Client: The surface my minibinder covers on small ribosomal subunit protein bS6 takes in the face of a sheet, neighboring loops and a helical stretch near the C-terminus.

The target is: MKKYESIFILDERQVDDQGKAFAEEISELIKRIGGSLEETVPMGRKQFARKIEKKKSGIYYDFVFSVDEAKVKEVKDKYRLDKRVLRMQTFDYDERVKKIPANTKKLVSGEPYEQN

The starting binder is: SKENEEIIKIIRINFMIIFMELKDFGLADFPSDEAVKSFVRKEAKKVEKDVPDRVMKEFYDFEKQLIPNALEAHRIAVKKANQ

Consultant: The binder's first helix lies across the target's strands, while its third follows a long target loop into that helical stretch. All structures and outcomes here are computed predictions, with no experiment to confirm them. We compare each design with the baseline, meaning the best one so far.

Client: What does R to I at position 12 do?

Consultant: It makes a much poorer predicted binder. R12, in the binder's first helix, forms a salt bridge with target E5, whereas the isoleucine design cannot be placed reliably. A short, uncharged side chain presumably cannot supply the polar contact needed here.

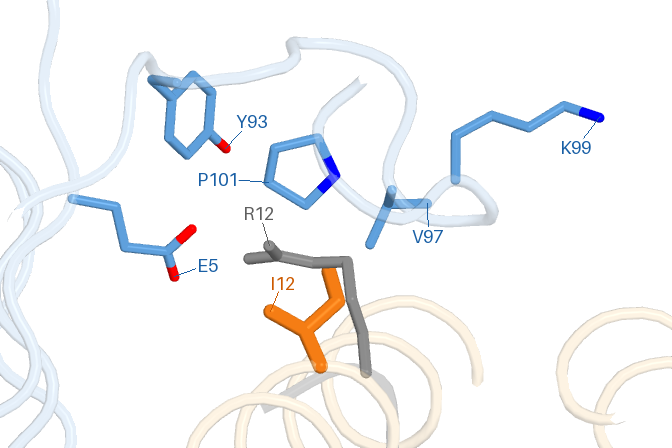
R to I at position 12, overlaid on the baseline pose, with the old side chain gray, the new one orange and target residues, including E5 and V97, blue. Dashes in these pictures mark polar contacts in a single prediction; the discussion ignores those that don't recur across predictions.

Client: And I to T at position 17, in the same helix?

Consultant: The modelled interface deteriorates sharply. Binder I17 rests against target I7, K46 and Y60, and with threonine no dependable binding arrangement emerges. Threonine keeps the branched shape but is smaller and more polar, probably a poor match for this largely nonpolar patch.

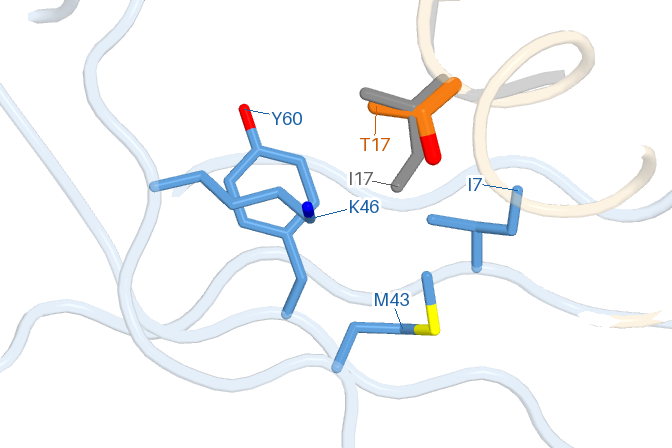
I to T at position 17, overlaid on the baseline pose beside target I7, M43, K46 and Y60.

Client: What about I to E at position 17?

Consultant: That is predicted to weaken binding greatly. Glutamate could in principle pair with target K46, but the binder's placement is again uncertain. Together, the two replacements suggest that target I7 and Y60 need a hydrophobic partner.

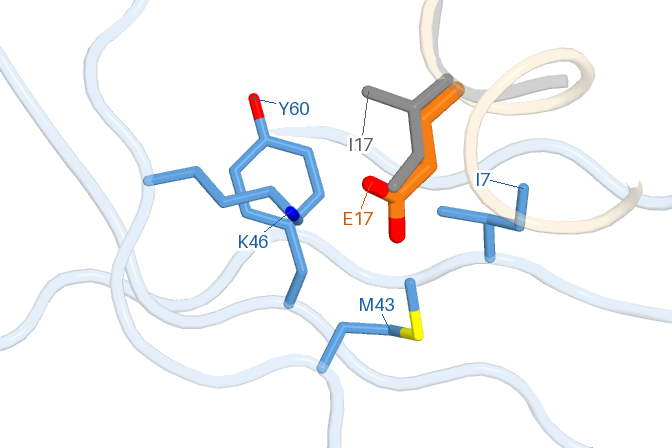
I to E at position 17, overlaid on the baseline pose beside target I7, M43, K46 and Y60.

Client: How does E to L at position 21 fare?

Consultant: It is predicted to be deleterious. The first-helix glutamate sits against target A49, while leucine only grazes target F48, I52 and Y60. Binder K23 gains a contact with target Y113, but binder I8 and E58 stop packing against target K98. Added hydrophobicity seems of little use without a snug fit.

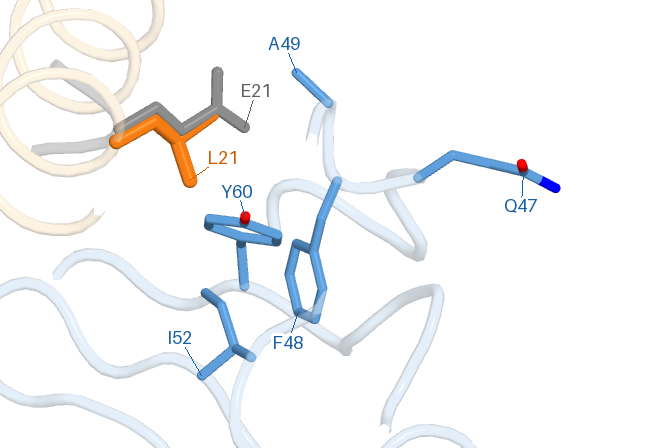
E to L at position 21, with target F48, A49, I52 and Y60.

Client: And F to Q at position 25?

Consultant: This is predicted to destabilize the complex severely. Binder F25, at the end of the first helix, leans on target loop residues A49 and R50. The glutamine design has no trustworthy placement, perhaps because a flexible amide cannot stand in for the ring's broad surface.

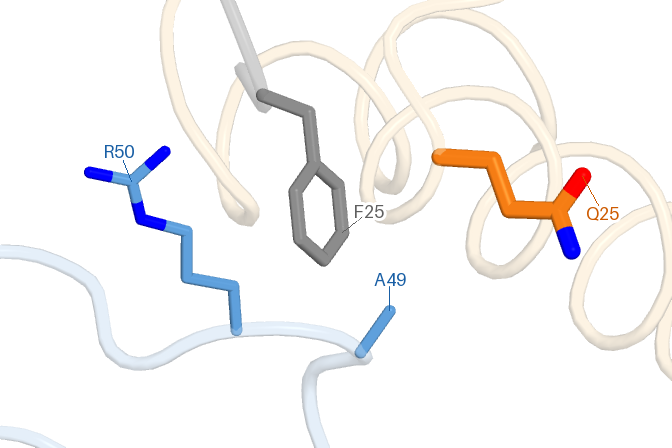
F to Q at position 25, overlaid on the baseline pose next to target A49 and R50.

Client: What happens with I to M at position 10?

Consultant: The modelled interface improves. Isoleucine in this first-helix position packs against target M43, whereas methionine merely brushes target V41 and M43, so local contacts do not explain the gain. Elsewhere, binder K9 and R12 lose their salt bridges to target E39 and E5, and R12 instead lies against target V97 and hydrogen bonds to the backbone of D94 and R96. That rearrangement may be the benefit. M10 joins the baseline.

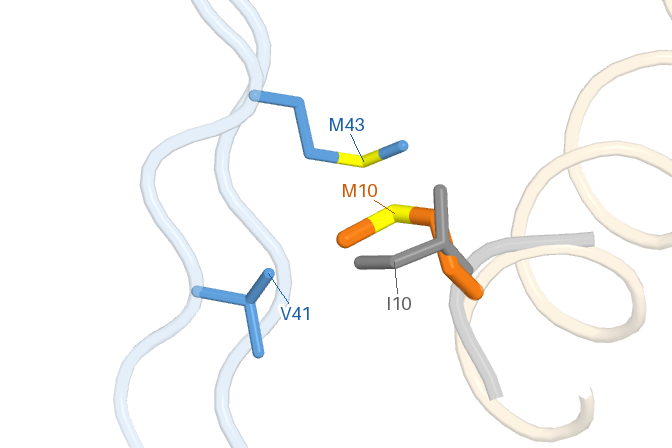
I to M at position 10, with target V41 and M43.

Client: In the third helix, what about I to E at position 76?

Consultant: The result is a poorer predicted binder. Isoleucine lightly touches target K105 and V108, while glutamate makes no lasting contact, even with that lysine nearby. Binder I8 and K9 also come away from target V97, so the cost may be partly indirect.

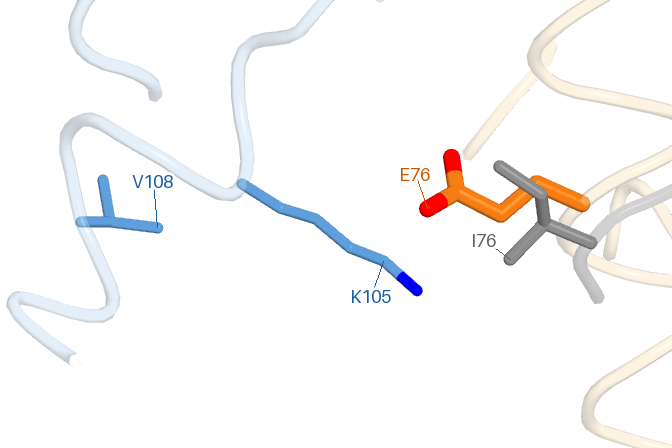
I to E at position 76, with target K105 and V108.

Client: And F to R at position 62?

Consultant: It is predicted to be strongly deleterious. Binder F62, in the third helix, lies along target K98, K99 and I100. Arginine gives up that packing and puts a positive charge near target R96, and the binder shifts. Lost packing and repulsion from this basic loop probably both contribute.

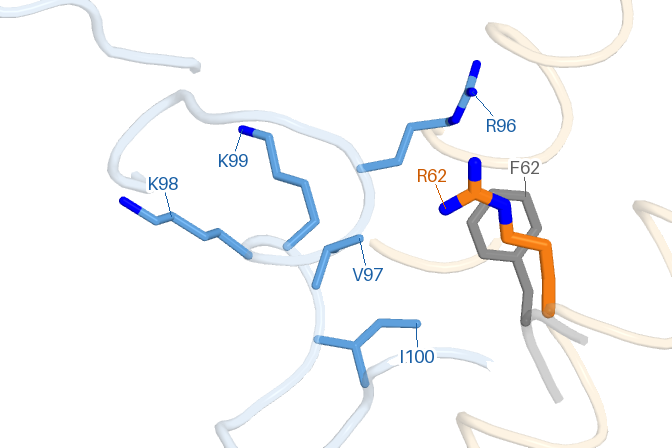
F to R at position 62, with the target loop from R96 to I100.

Client: What does Q to M at position 65 do?

Consultant: Binding is predicted to weaken. The third-helix glutamine hydrogen bonds to the backbone of target K98 and I100 and rests against K99 and I100. Methionine keeps the packing but loses the bonds, which suggests that the amide helps hold the loop.

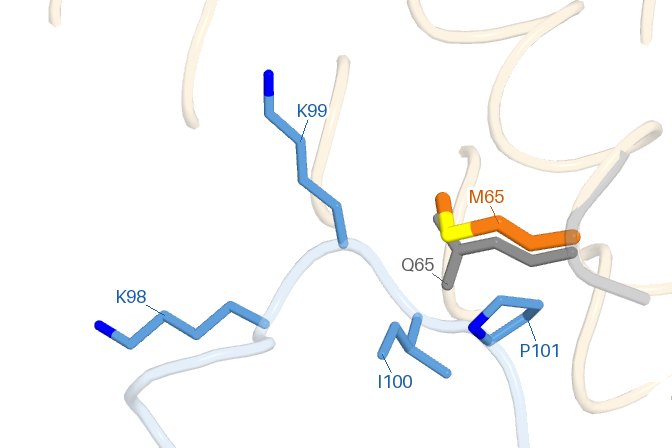
Q to M at position 65, with target K98, K99, I100 and P101.

Client: Back in the first helix, how about K to V at position 9?

Consultant: The modelled interface deteriorates markedly. Lysine reaches target V97, but valine has no consistent partner, and binder R12 loses its bond to the backbone of target D94. Valine's shorter reach and lower helix propensity are both plausible causes.

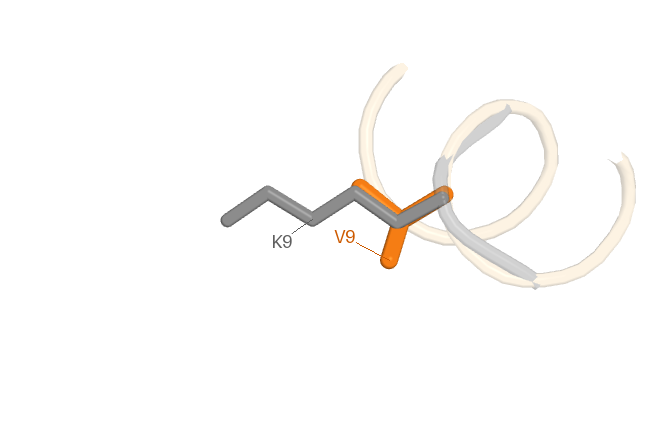
K to V at position 9, with the old binder overlaid on the new pose and no target residue close enough to draw.

Client: And Q to E at position 65?

Consultant: That gives a far poorer predicted binder. Glutamate retains the packing and the hydrogen bond to the backbone of target I100, but not the bond to K98. Glutamine can both donate and accept hydrogen bonds, while charged glutamate only accepts, which likely matters here. Binder R12 also releases the backbone of target D94 and R96.

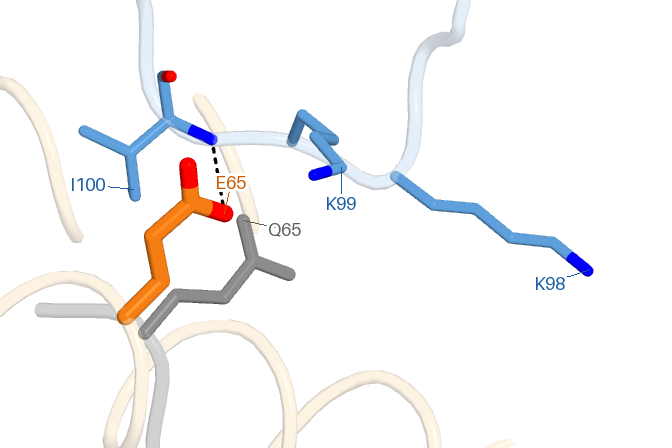
Q to E at position 65, with target K98, K99 and I100.

Client: What about N to I at position 69?

Consultant: This is predicted to strengthen binding. Asparagine, in the third helix, only skims target T104, whereas isoleucine nestles against target I100, T104 and K105. It appears to fill a spot suited to a nonpolar side chain, where the target's loop meets its helix. The baseline now carries M10 and I69.

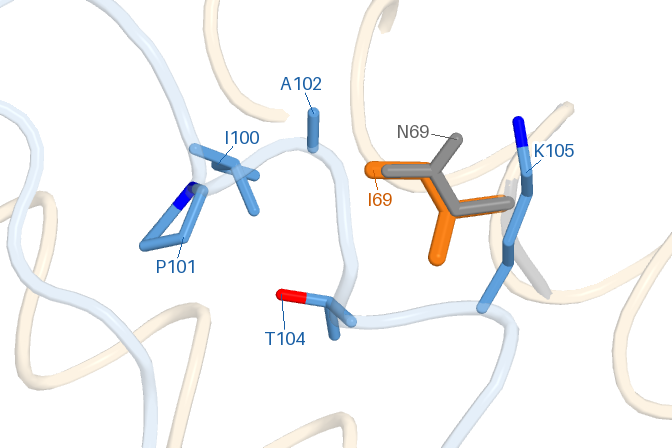
N to I at position 69, with target I100, T104 and K105.

Client: On that baseline, how does Q to E at position 65 fare?

Consultant: Once more it is predicted to destabilize the complex greatly. The bond to the backbone of target I100 survives and the one to K98 disappears. Binder I69 apparently cannot make up for the missing donor.

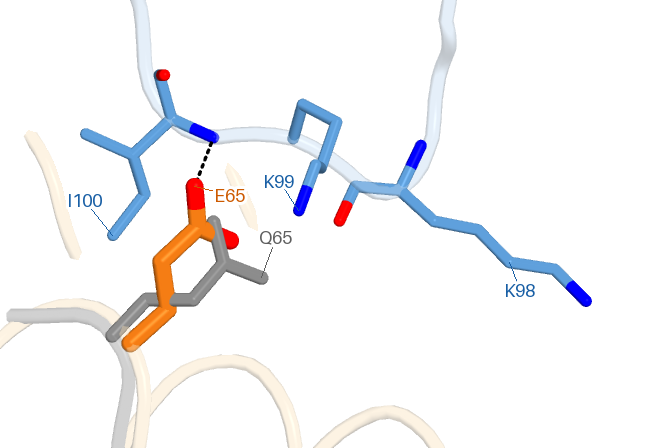
Q to E at position 65 in the I69 design, with target K98, K99 and I100.

Client: And F to I at position 19?

Consultant: It is predicted to be neutral. The first-helix phenylalanine contacts target T104 and L107, while isoleucine contacts target F91 and L107. Binder K23 and D24 also pick up target Y113. The exchange looks about even, and the baseline keeps F19.

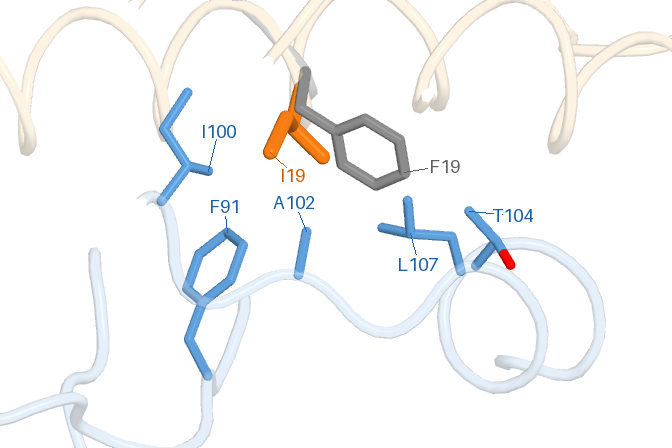
F to I at position 19, with target F91, T104 and L107.

Client: What about F to L at position 19?

Consultant: Predicted binding is essentially unchanged. Leucine stays against target L107 but loses T104, and binder K23 and D24 again meet target Y113. The aromatic ring seems dispensable when another hydrophobic side chain covers L107. The baseline stays as it is.

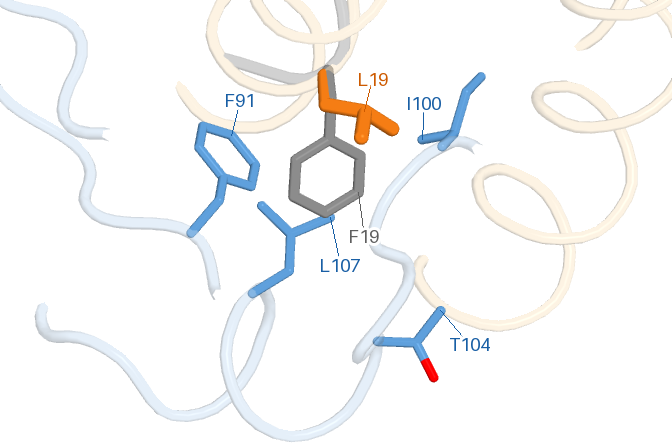
F to L at position 19, with target F91, T104 and L107.

Client: What does R to L at position 12 do?

Consultant: It is predicted to weaken binding substantially. In this baseline, arginine hydrogen bonds to the backbone of target D94, R96 and K99 and lies against V97. Leucine only packs against target I100, and binder E5 and K9 lose touch with target V97. Nonpolar contact seems no substitute for those bonds.

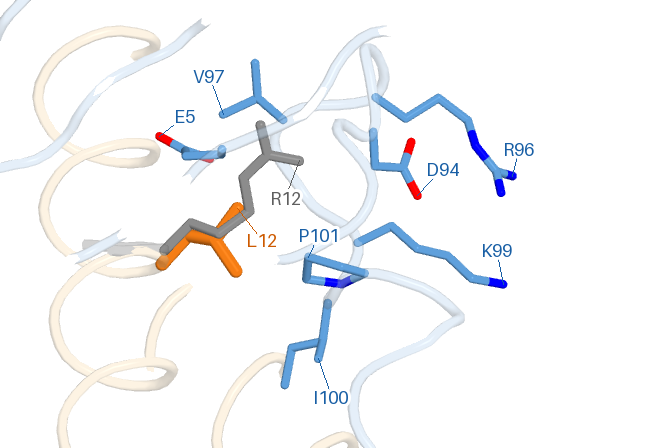
R to L at position 12, with target D94, R96, V97, K99 and I100.

Client: And R to F at position 12?

Consultant: The modelled interface deteriorates badly. Phenylalanine cannot reproduce arginine's hydrogen bonds to the target loop, and the design finds no convincing position on the target. Alongside isoleucine and leucine, it suggests that arginine's polar tip matters more than its bulk.

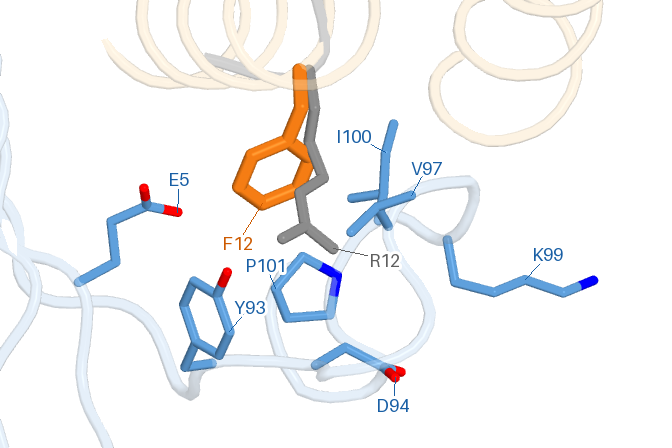
R to F at position 12, overlaid on the baseline pose near target E5, D94, V97 and K99.

Client: How about I to Y at position 8?

Consultant: The modelled interface holds about level. Both side chains reach from the first helix to target V97 and K98, so there seems to be room for a ring but little to gain from it. I8 stays.

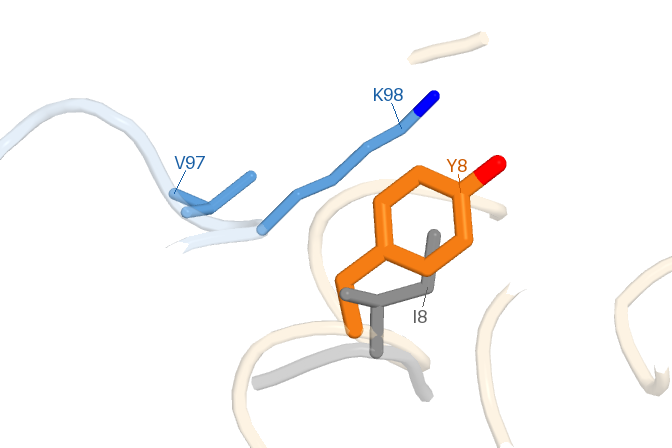
I to Y at position 8, with target V97 and K98.

Client: Which design is best overall?

Consultant: The one combining I to M at position 10 with N to I at position 69, a far better predicted binder than the start.

Its sequence is: SKENEEIIKMIRINFMIIFMELKDFGLADFPSDEAVKSFVRKEAKKVEKDVPDRVMKEFYDFEKQLIPIALEAHRIAVKKANQ

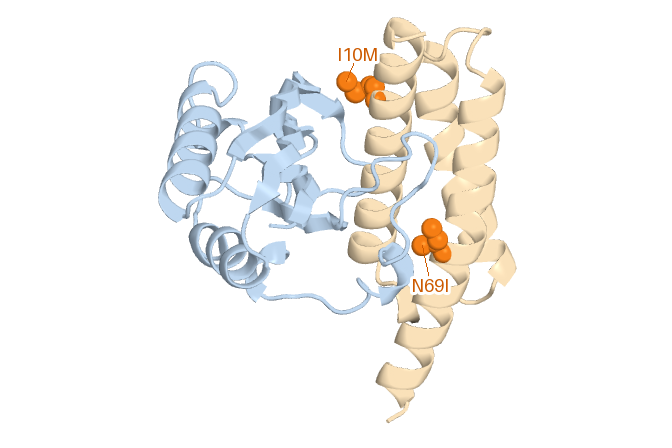
The whole final complex, with the target pale blue, the binder pale orange and the changed side chains, M10 and I69, as orange spheres.

Client: So what does this target want from a binder?

Consultant: The predictions favor a hydrophobic first-helix face, with binder M16, I17 and M20 covering the sheet around target I7, F25 against target A49 and R50, and binder D24 pairing with target R87. Of these, only I17 and F25 are probed by replacements. The target's long loop favors hydrogen bond donors for its backbone, supplied by binder R12 and Q65, with packing from binder K9, F62 and I69. Methionine is preferred to isoleucine at binder position 10, while positions 8 and 19 tolerate the other bulky side chains tried.

On the binder, the predictions argue against polar residues at 17 and 25, hydrophobic ones at 12, loss of the amide at 65, and a positive charge at 62 beside the basic loop. They also disfavor valine at 9, leucine at 21 and glutamate at 76, none of which makes firm contact with the target.